Student: The target is deoxyuridine 5'-triphosphate nucleotidohydrolase from Alveolata, and the binder is a 93-residue minibinder.

Target sequence: MHLKLQCLNDEARHLYGKHGHYKPGDSGLDLFCVAEEQTIKAGETAFIKLGLKASAWNSEGKNVSFLLFPRSSISKTPLRLANSVGLIDAGYRGELMAAVDNIKTVDHTVKRGDRLVQAVSFSGEPLTFEIDAEPKEAN

Starting binder: SERERRRAREFLDAAEPILERLAESGEPAIRAQLRFVREARRTGDVDAVFSLSQFIPADPDGTPPWSSPAAFERALRRALATGSLLYSQGASH

Co-folded model of the target and the binder:
């Protein structure tokens, strides 16, 4: 599955442009927290911006849906995905975000570059990605 | 388009008082959406309307929550009543 990524800010362009945690043949593409710091108080829900718009394309060149999976490292935090797994529909045009609940009794701070979630295909097939160098002229 | 941006801004302006009223329920997901909308309005990020759609189910006839402030309030009240406030599915147009 091929992902076309649009970085929405300079922080995202830096993180995804030098994606040091991707290897060819990986079934998951790690996504980054882009805020410098974000504290999620105990018992609260938060939206974590991933700094991207994304589209997924199959081997036939068709736009397809994909999944946001938790990374295994999330289990070491008090955070859990509020929706368990995110379904990103082929028609979704917004910023990718992770909705998290702090299910424990301590506050937790996520930092820029933290990886809580990954993009995955429905089949778990290998992923490739490209970063759009320049958006189509808006307006 | 400029018209689309204006409609999105107007929607966010109408959404905040709806979220303020519903936040009285004490639901953390409503508080999170209220903070998200307040930040989007403060920064002029009108694309936030699409990001809200990621976490709010459409009504049974497929009407998107962002189609009007009334549709948004109905979707949130239904989600509160059913416990489905952070259901993430791609919205159909």
């Amino acid at each position: 599955m091929h992902l076309k990524l649009q970085c929405l800010n300079d922080e995202a362009r830096h993180l995804y442009g030098k994606h040091g945690h991707y290897k060819p043949g990986d079934s998951g593409l790690d996504l980054f927290c882009v805020a410098e710091e974000q504290t999620i108080k105990a018992g609260e829900t938060a939206f974590i911006k991933l700094g991207l718009k994304a589209s997924a394309w199959n081997s036939e060149g068709k736009n397809v849906s994909f999944l946001l999976f938790p990374r295994s490292s999330i289990s070491k935090t008090p955070l859990r995905l509020a929706n368990s797994v995110g379904l990103i529909d082929a028609g979704y045009r917004g910023e990718l975000m992770a909705a998290v609940d702090n299910i424990k009794t301590v506050d937790h701070t996520v930092k820029r570059g933290d990886r809580l979630v990954q993009a995955v295909s429905f089949s778990g097939e290998p992923l490739t990605f490209e970063i759009d160098a320049e958006p189509k002229e808006a307006n | 388009s400029e018209r689309e941006r204006r409609r999105a801004r107007e929607f966010l302006d109408a959404a905040e008082p709806i979220l303020e009223r519903l936040a009285e329920s004490g639901e953390p997901a409503i508080r999170a959406q209220l903070r998200f909308v307040r930040e989007a309005r403060r920064t002029g990020d009108v694309d936030a309307v699409f990001s809200l759609s990621q976490f709010i189910p459409a009504d049974p006839d497929g009407t998107p929550p962002w189609s009007s402030p009334a549709a948004f309030e109905r979707a949130l009240r239904r989600a509160l009543a059913t416990g489905s406030l952070l259901y993430s599915q791609g919205a159909s147009h």

What is the site like?

Tutor: It spans target strands carrying Glu44, Thr45, Phe47, Lys49, Met97 and Ala99, and loops carrying Ala82, Asn83, Tyr92, Gly94 and Glu95. All the structures and binding outcomes we discuss are computed predictions, not measurements.

Student: Binder Phe50, in helix 3, rests against target Arg93. How does F50L fare against the starting design?

Tutor: It is predicted to fare better, and becomes the incumbent, the design that further substitutions build on. Leu50 touches target Gly94 instead, though that shift alone doesn't explain the gain.

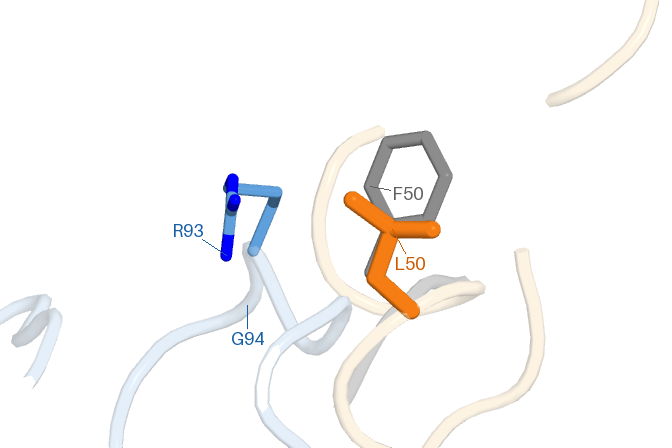
F50L beside target Arg93 and Gly94, with the old side chain gray, the new one orange and target residues blue. Only one of the repeated predictions is pictured each time, with dashes for its possible hydrogen bonds; the text goes by what most predictions agree on, which may be fewer bonds.

Student: Binder Phe55, also in helix 3, covers target Phe47, Met97 and Ala99. Is F55H a help, a hindrance or neither?

Tutor: A predicted hindrance. His55 holds no lasting contact, and binder Ser51 leaves target Met97. The smaller, polar ring probably suits this hydrophobic patch poorly.

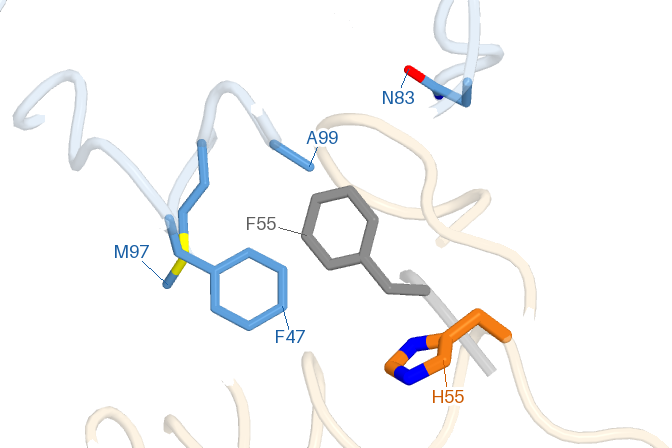
F55H with target Phe47, Asn83, Met97 and Ala99.

Student: In helix 2, binder Phe36 meets target Phe47 and Met97. Where does F36S land relative to the incumbent?

Tutor: Below it, in the predictions. Ser36 still touches target Phe47 but misses Met97, likely because it is too short to cover both nonpolar side chains.

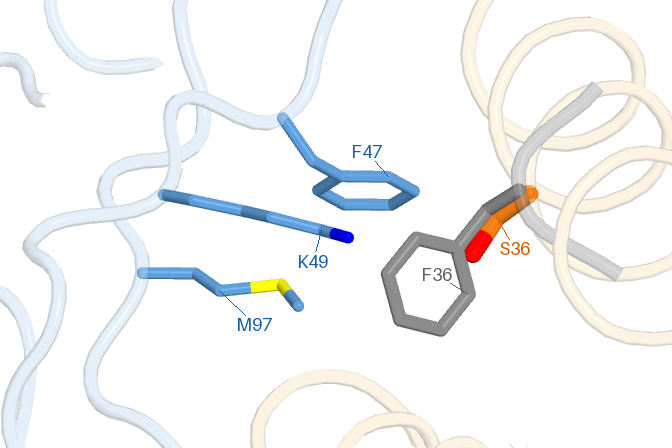
F36S with target Phe47, Lys49 and Met97.

Student: Binder Gln54, in helix 3, lies against target Tyr92 and hydrogen-bonds to it. How does Q54L fare?

Tutor: Worse, as modelled. Leucine's side chain cannot hydrogen-bond and finds no steady partner. Binder Phe55 also leaves target Phe47 and Met97, while binder Tyr87 moves onto target Thr45, Phe47 and Ala82. The glutamine may help hold helix 3 in position.

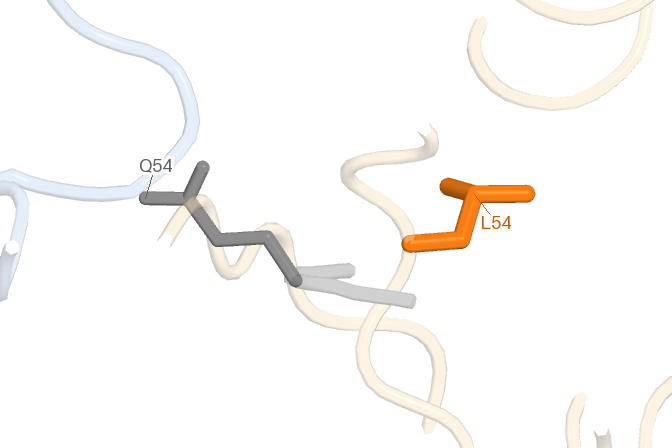
Q54L, with the old binder laid onto the new pose and no target residue close enough to draw.

Student: Binder Pro28, in helix 2, touches target Glu44. What is your verdict on P28L?

Tutor: Neither help nor hindrance is predicted, so proline stays. Leu28 only grazes target Gly43 and Thr45, which suggests that little of its extra bulk gets buried.

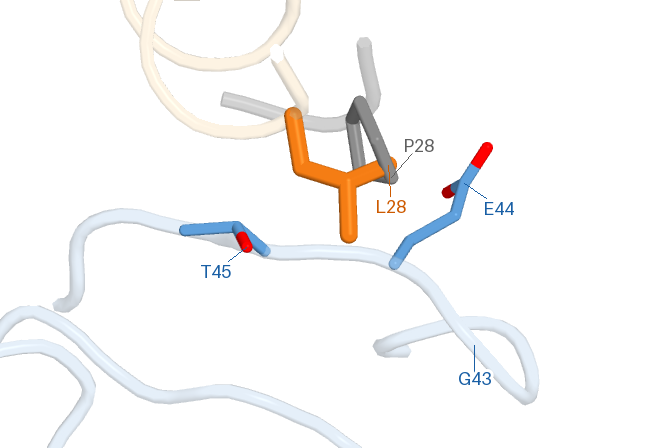
P28L with target Gly43, Glu44 and Thr45.

Student: Leu86, in a binder loop, sits against target Phe47 and Ala82. Where does L86I land?

Tutor: On par, by the predictions, and leucine stays. Ile86 keeps those partners and adds target Asn83. Either branched hydrophobic shape seems to fit.

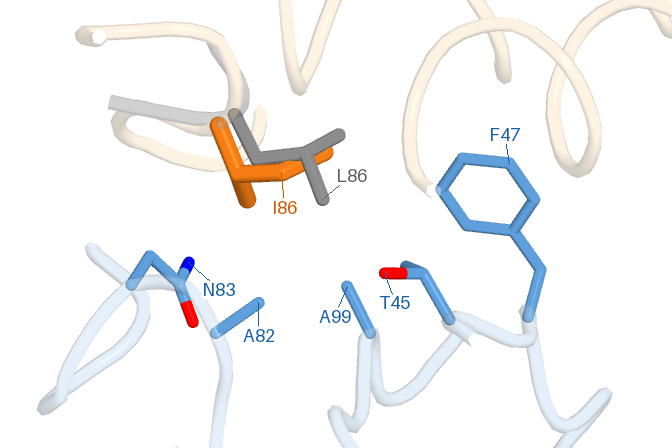
L86I with target Thr45, Phe47, Ala82, Asn83 and Ala99.

Student: Binder Ala32, in helix 2, contacts target Thr45 and Phe47. How does the A32K variant fare?

Tutor: It is predicted to fare far worse. The binder cannot be placed reliably, so there are no new contacts to read. A long, charged side chain probably has no room where the methyl group sits.

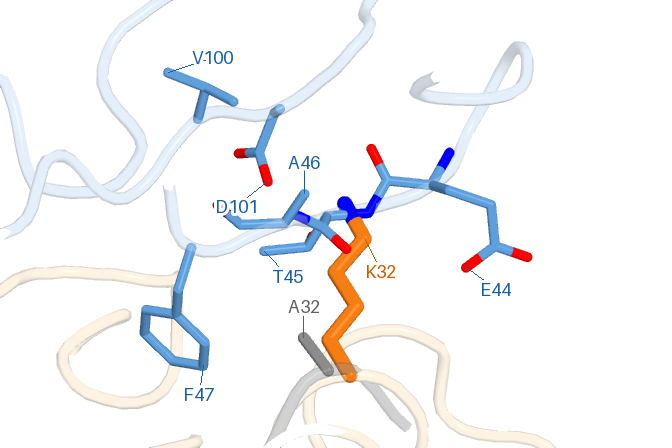
A32K laid onto the earlier design's pose, with target Glu44, Thr45, Ala46, Phe47, Val100 and Asp101.

Student: Back to binder Leu86, on target Phe47 and Ala82. Does L86H help or hinder?

Tutor: It is expected to hinder binding. His86 makes no persistent contact, although neighboring binder Tyr87 picks up target Ala82 and Asn83. Since isoleucine is tolerated, this spot appears to prefer a nonpolar side chain.

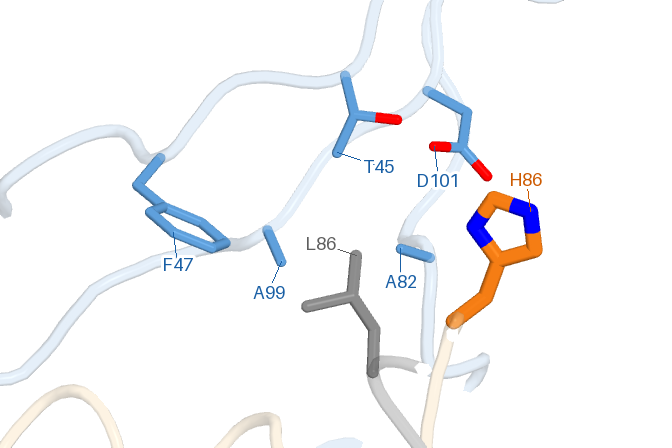
L86H with target Thr45, Phe47, Ala82, Ala99 and Asp101.

Student: Gln89, in a binder loop, just brushes target Leu87. Where does Q89M land?

Tutor: Level with the incumbent, as computed, so glutamine stays. Met89 settles on no target residue, so its added hydrophobicity presumably goes unused.

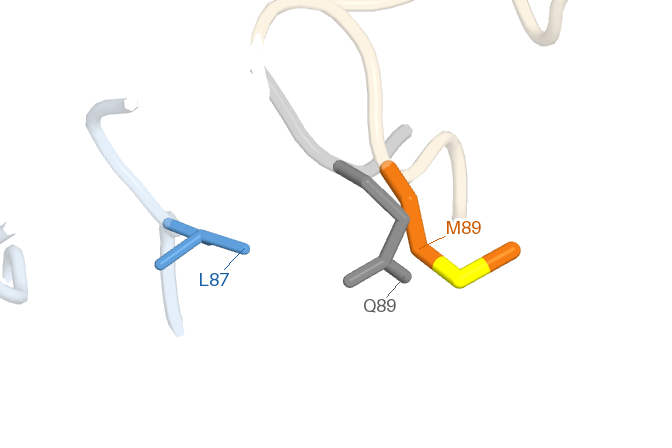
Q89M with target Leu87.

Student: How does F55V fare, replacing the binder ring that meets target Phe47, Met97 and Ala99?

Tutor: Worse, by prediction. Val55 has no stable contact, and binder Leu86 comes away from target Phe47 and Ala82. Valine is nonpolar but short, so together with histidine it suggests that this position needs both reach and hydrophobicity.

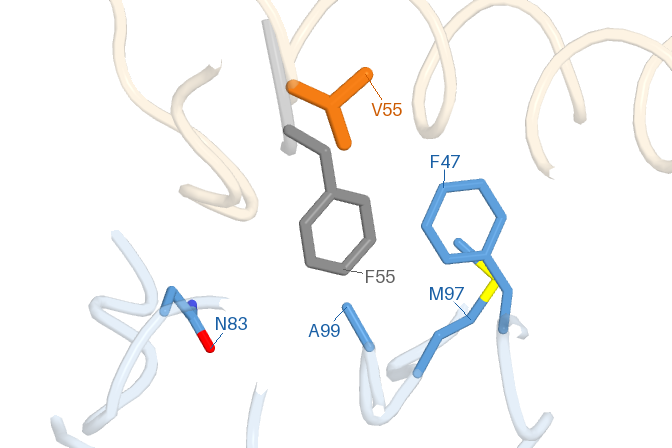
F55V with target Phe47, Asn83, Met97 and Ala99.

Student: Binder Leu50 lies against target Gly94. Is L50I a help or a hindrance?

Tutor: Neither, really, in the predictions, and leucine is kept. Ile50 touches the same glycine, so the position of the branch seems to matter little.

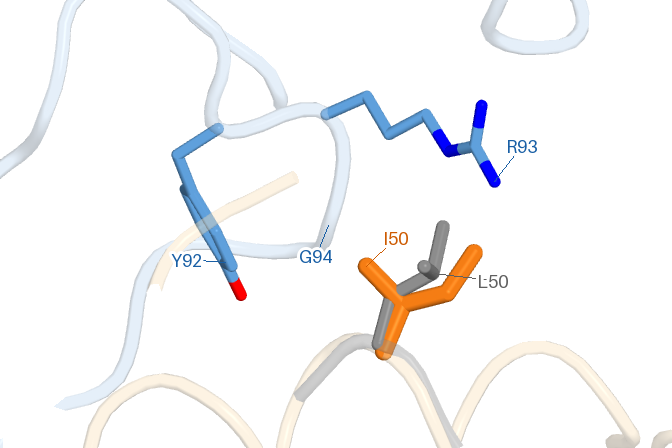
L50I with target Tyr92, Arg93 and Gly94.

Student: The methyl group of binder Ala32 meets target Thr45 and Phe47. Where does A32G land?

Tutor: Above the incumbent, as modelled, and it is carried forward. Gly32 only skims those residues, but packing appears elsewhere: binder Arg35 against target Glu44, binder Phe36 against target Lys49, and binder Leu52 against target Phe47. Binder Pro28 leaves target Glu44, and binder Asp47 loses its salt bridge to target Lys53. Glycine usually costs helix stability, but removing the methyl may let the surrounding side chains settle closer.

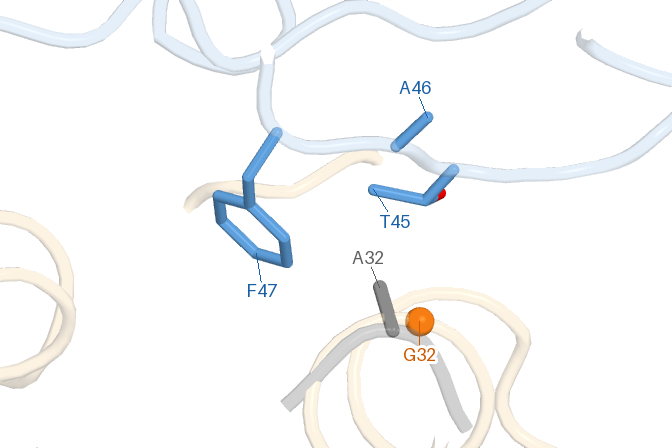
A32G with target Thr45, Ala46 and Phe47.

Student: Binder Phe36 now spans target Phe47, Lys49 and Met97. How does F36H fare?

Tutor: Far worse, the predictions say. His36 keeps only Met97, and binder Leu52 also loses target Phe47. A ring alone is apparently insufficient, and the position probably needs a broad nonpolar face.

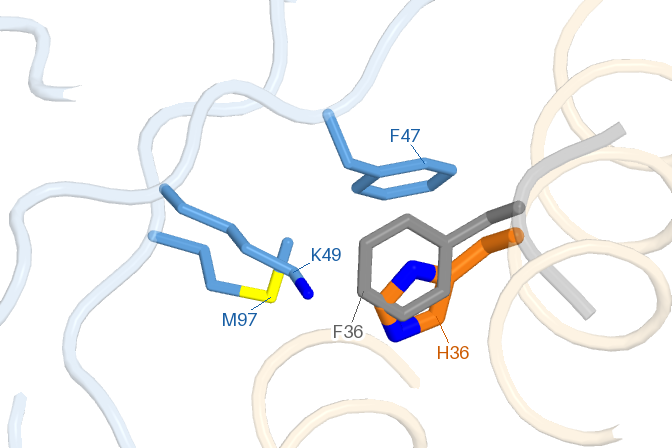
F36H with target Phe47, Lys49 and Met97.

Student: Ala58, in a binder loop, has no regular partner on the target. What is your verdict on A58P?

Tutor: A predicted hindrance. Pro58 has no partner either, and binder Phe55 loses a contact with target Asn83. The contacts don't really explain this, though proline may restrict the loop's shape.

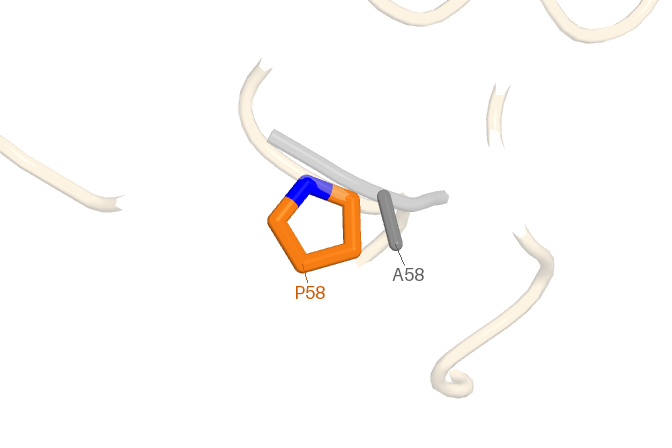
A58P, with no target residue close enough to draw.

Student: Binder Gln33, in helix 2, leans on target Phe47. Where does Q33M land?

Tutor: It is predicted to land above the incumbent, and replaces it. Met33 keeps the Phe47 contact, while binder Tyr87 takes over from binder Phe55 at target Asn83. A flexible, nonpolar thioether likely suits the aromatic ring better than a polar amide of similar length.

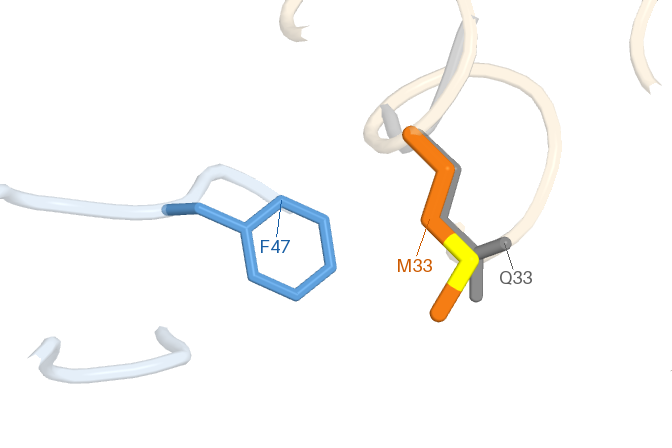
Q33M with target Phe47.

Student: With binder Met33 now on target Phe47, how does M33S fare?

Tutor: Worse, as computed. Ser33 hardly reaches the ring, and binder Phe55 regains target Asn83. Glutamine offers length, whereas methionine offers length and nonpolar character, and both probably count.

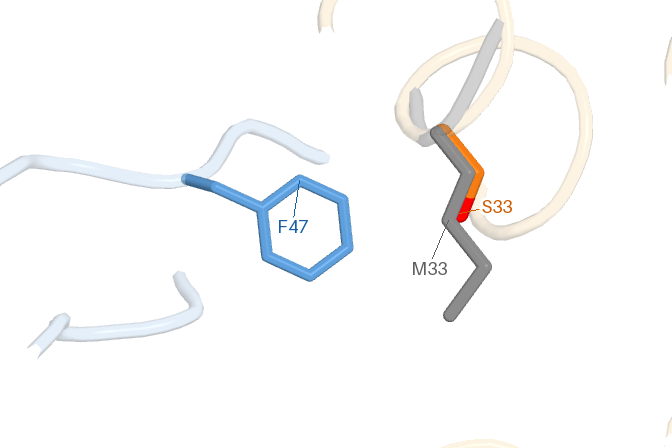
M33S with target Phe47.

Student: Binder Phe36 still touches target Phe47, Lys49 and Met97. Does F36Y help or hinder?

Tutor: Neither, by prediction, so phenylalanine stays. Tyr36 keeps the same partners. Unlike serine or histidine, it retains the six-membered ring, and its hydroxyl seems to be tolerated.

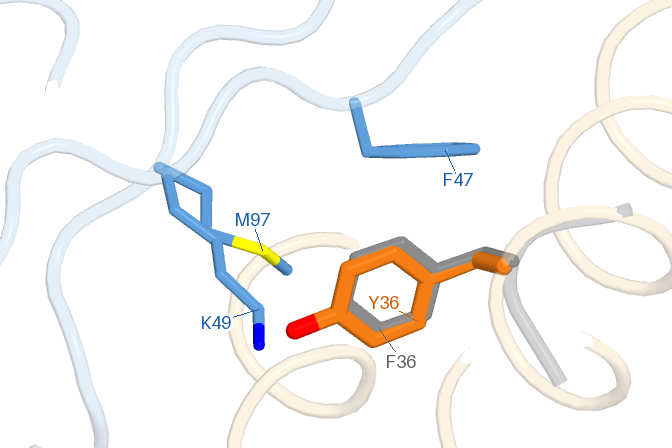
F36Y with target Phe47, Lys49 and Met97.

Student: The binder's loop residue Tyr87 rests on target Asn83. Where does Y87L land?

Tutor: On par, as modelled, and tyrosine is kept. The new leucine has no lasting contact, which suggests that the tyrosine's contact contributes little.

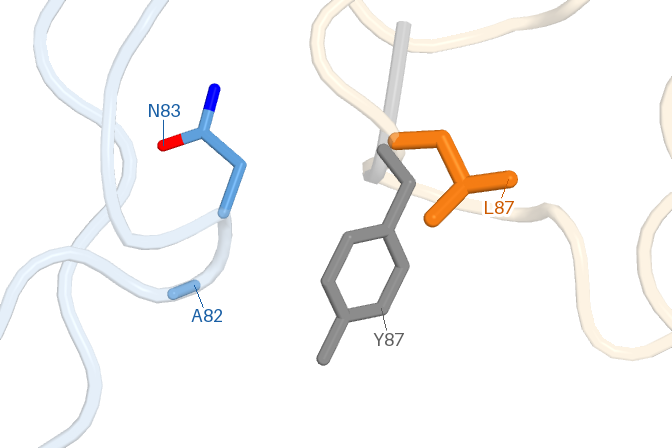
Binder substitution Y87L with target Ala82 and Asn83.

Student: Binder Leu50 touches target Gly94. How does L50F, which restores the starting residue, fare?

Tutor: About equally, in the predictions, so leucine stays. Phe50 touches target Tyr92 and Gly94, while binder Gln54 loses its hydrogen bond to the backbone of target Glu95 and binder Tyr87 leaves target Asn83. Leucine's earlier advantage doesn't recur, so it may depend on the rest of the interface, which now includes binder Gly32 and Met33.

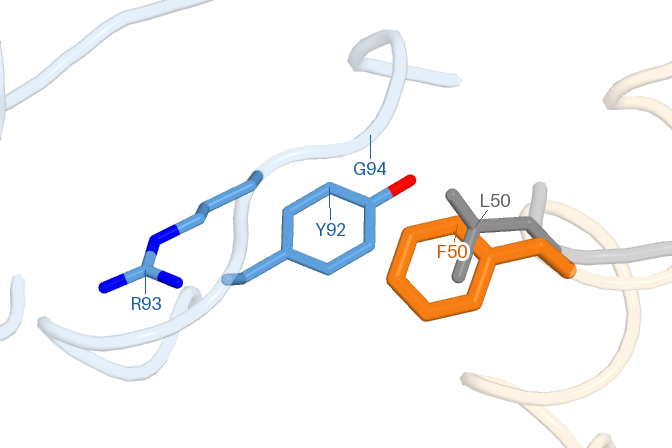
L50F with target Tyr92, Arg93 and Gly94.

Student: Which design is best overall?

Tutor: The one carrying A32G+Q33M+F50L. It is predicted to fare far better than the start, and its interface is modelled with confidence.

Final binder: SERERRRAREFLDAAEPILERLAESGEPAIRGMLRFVREARRTGDVDAVLSLSQFIPADPDGTPPWSSPAAFERALRRALATGSLLYSQGASH

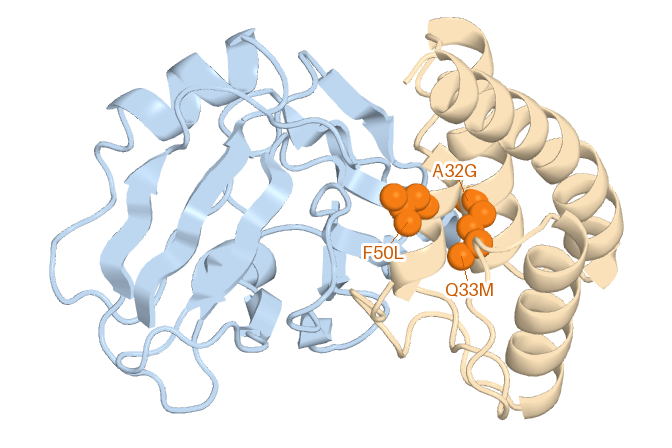
The whole final complex, with the target pale blue, the binder pale orange and the side chains changed by A32G+Q33M+F50L as orange spheres.

Student: So what does this target want from a binder?

Tutor: The predictions favor close, nonpolar cover of target Phe47, Met97 and Ala99. On the binder, that means phenylalanine at 55, phenylalanine or tyrosine at 36, methionine at 33 and leucine or isoleucine at 86, with Leu52 alongside. Position 32 does best as glycine, apparently leaving room for a close approach.

They also favor keeping binder Gln54, which hydrogen-bonds to target Tyr92. The final model has salt bridges from binder Arg35 to target Glu44 and from binder Asp45 to target Lys49, though no variant tests them directly. Binder positions 28, 87 and 89 tolerate the substitutions tried, and the preference at 50 seems to depend on context.

The changes to avoid in the binder, by these predictions, are above all lysine at 32 and histidine at 36. They also disfavor serine at 33 or 36, histidine at 55 or 86, valine at 55, leucine at 54 and proline at 58.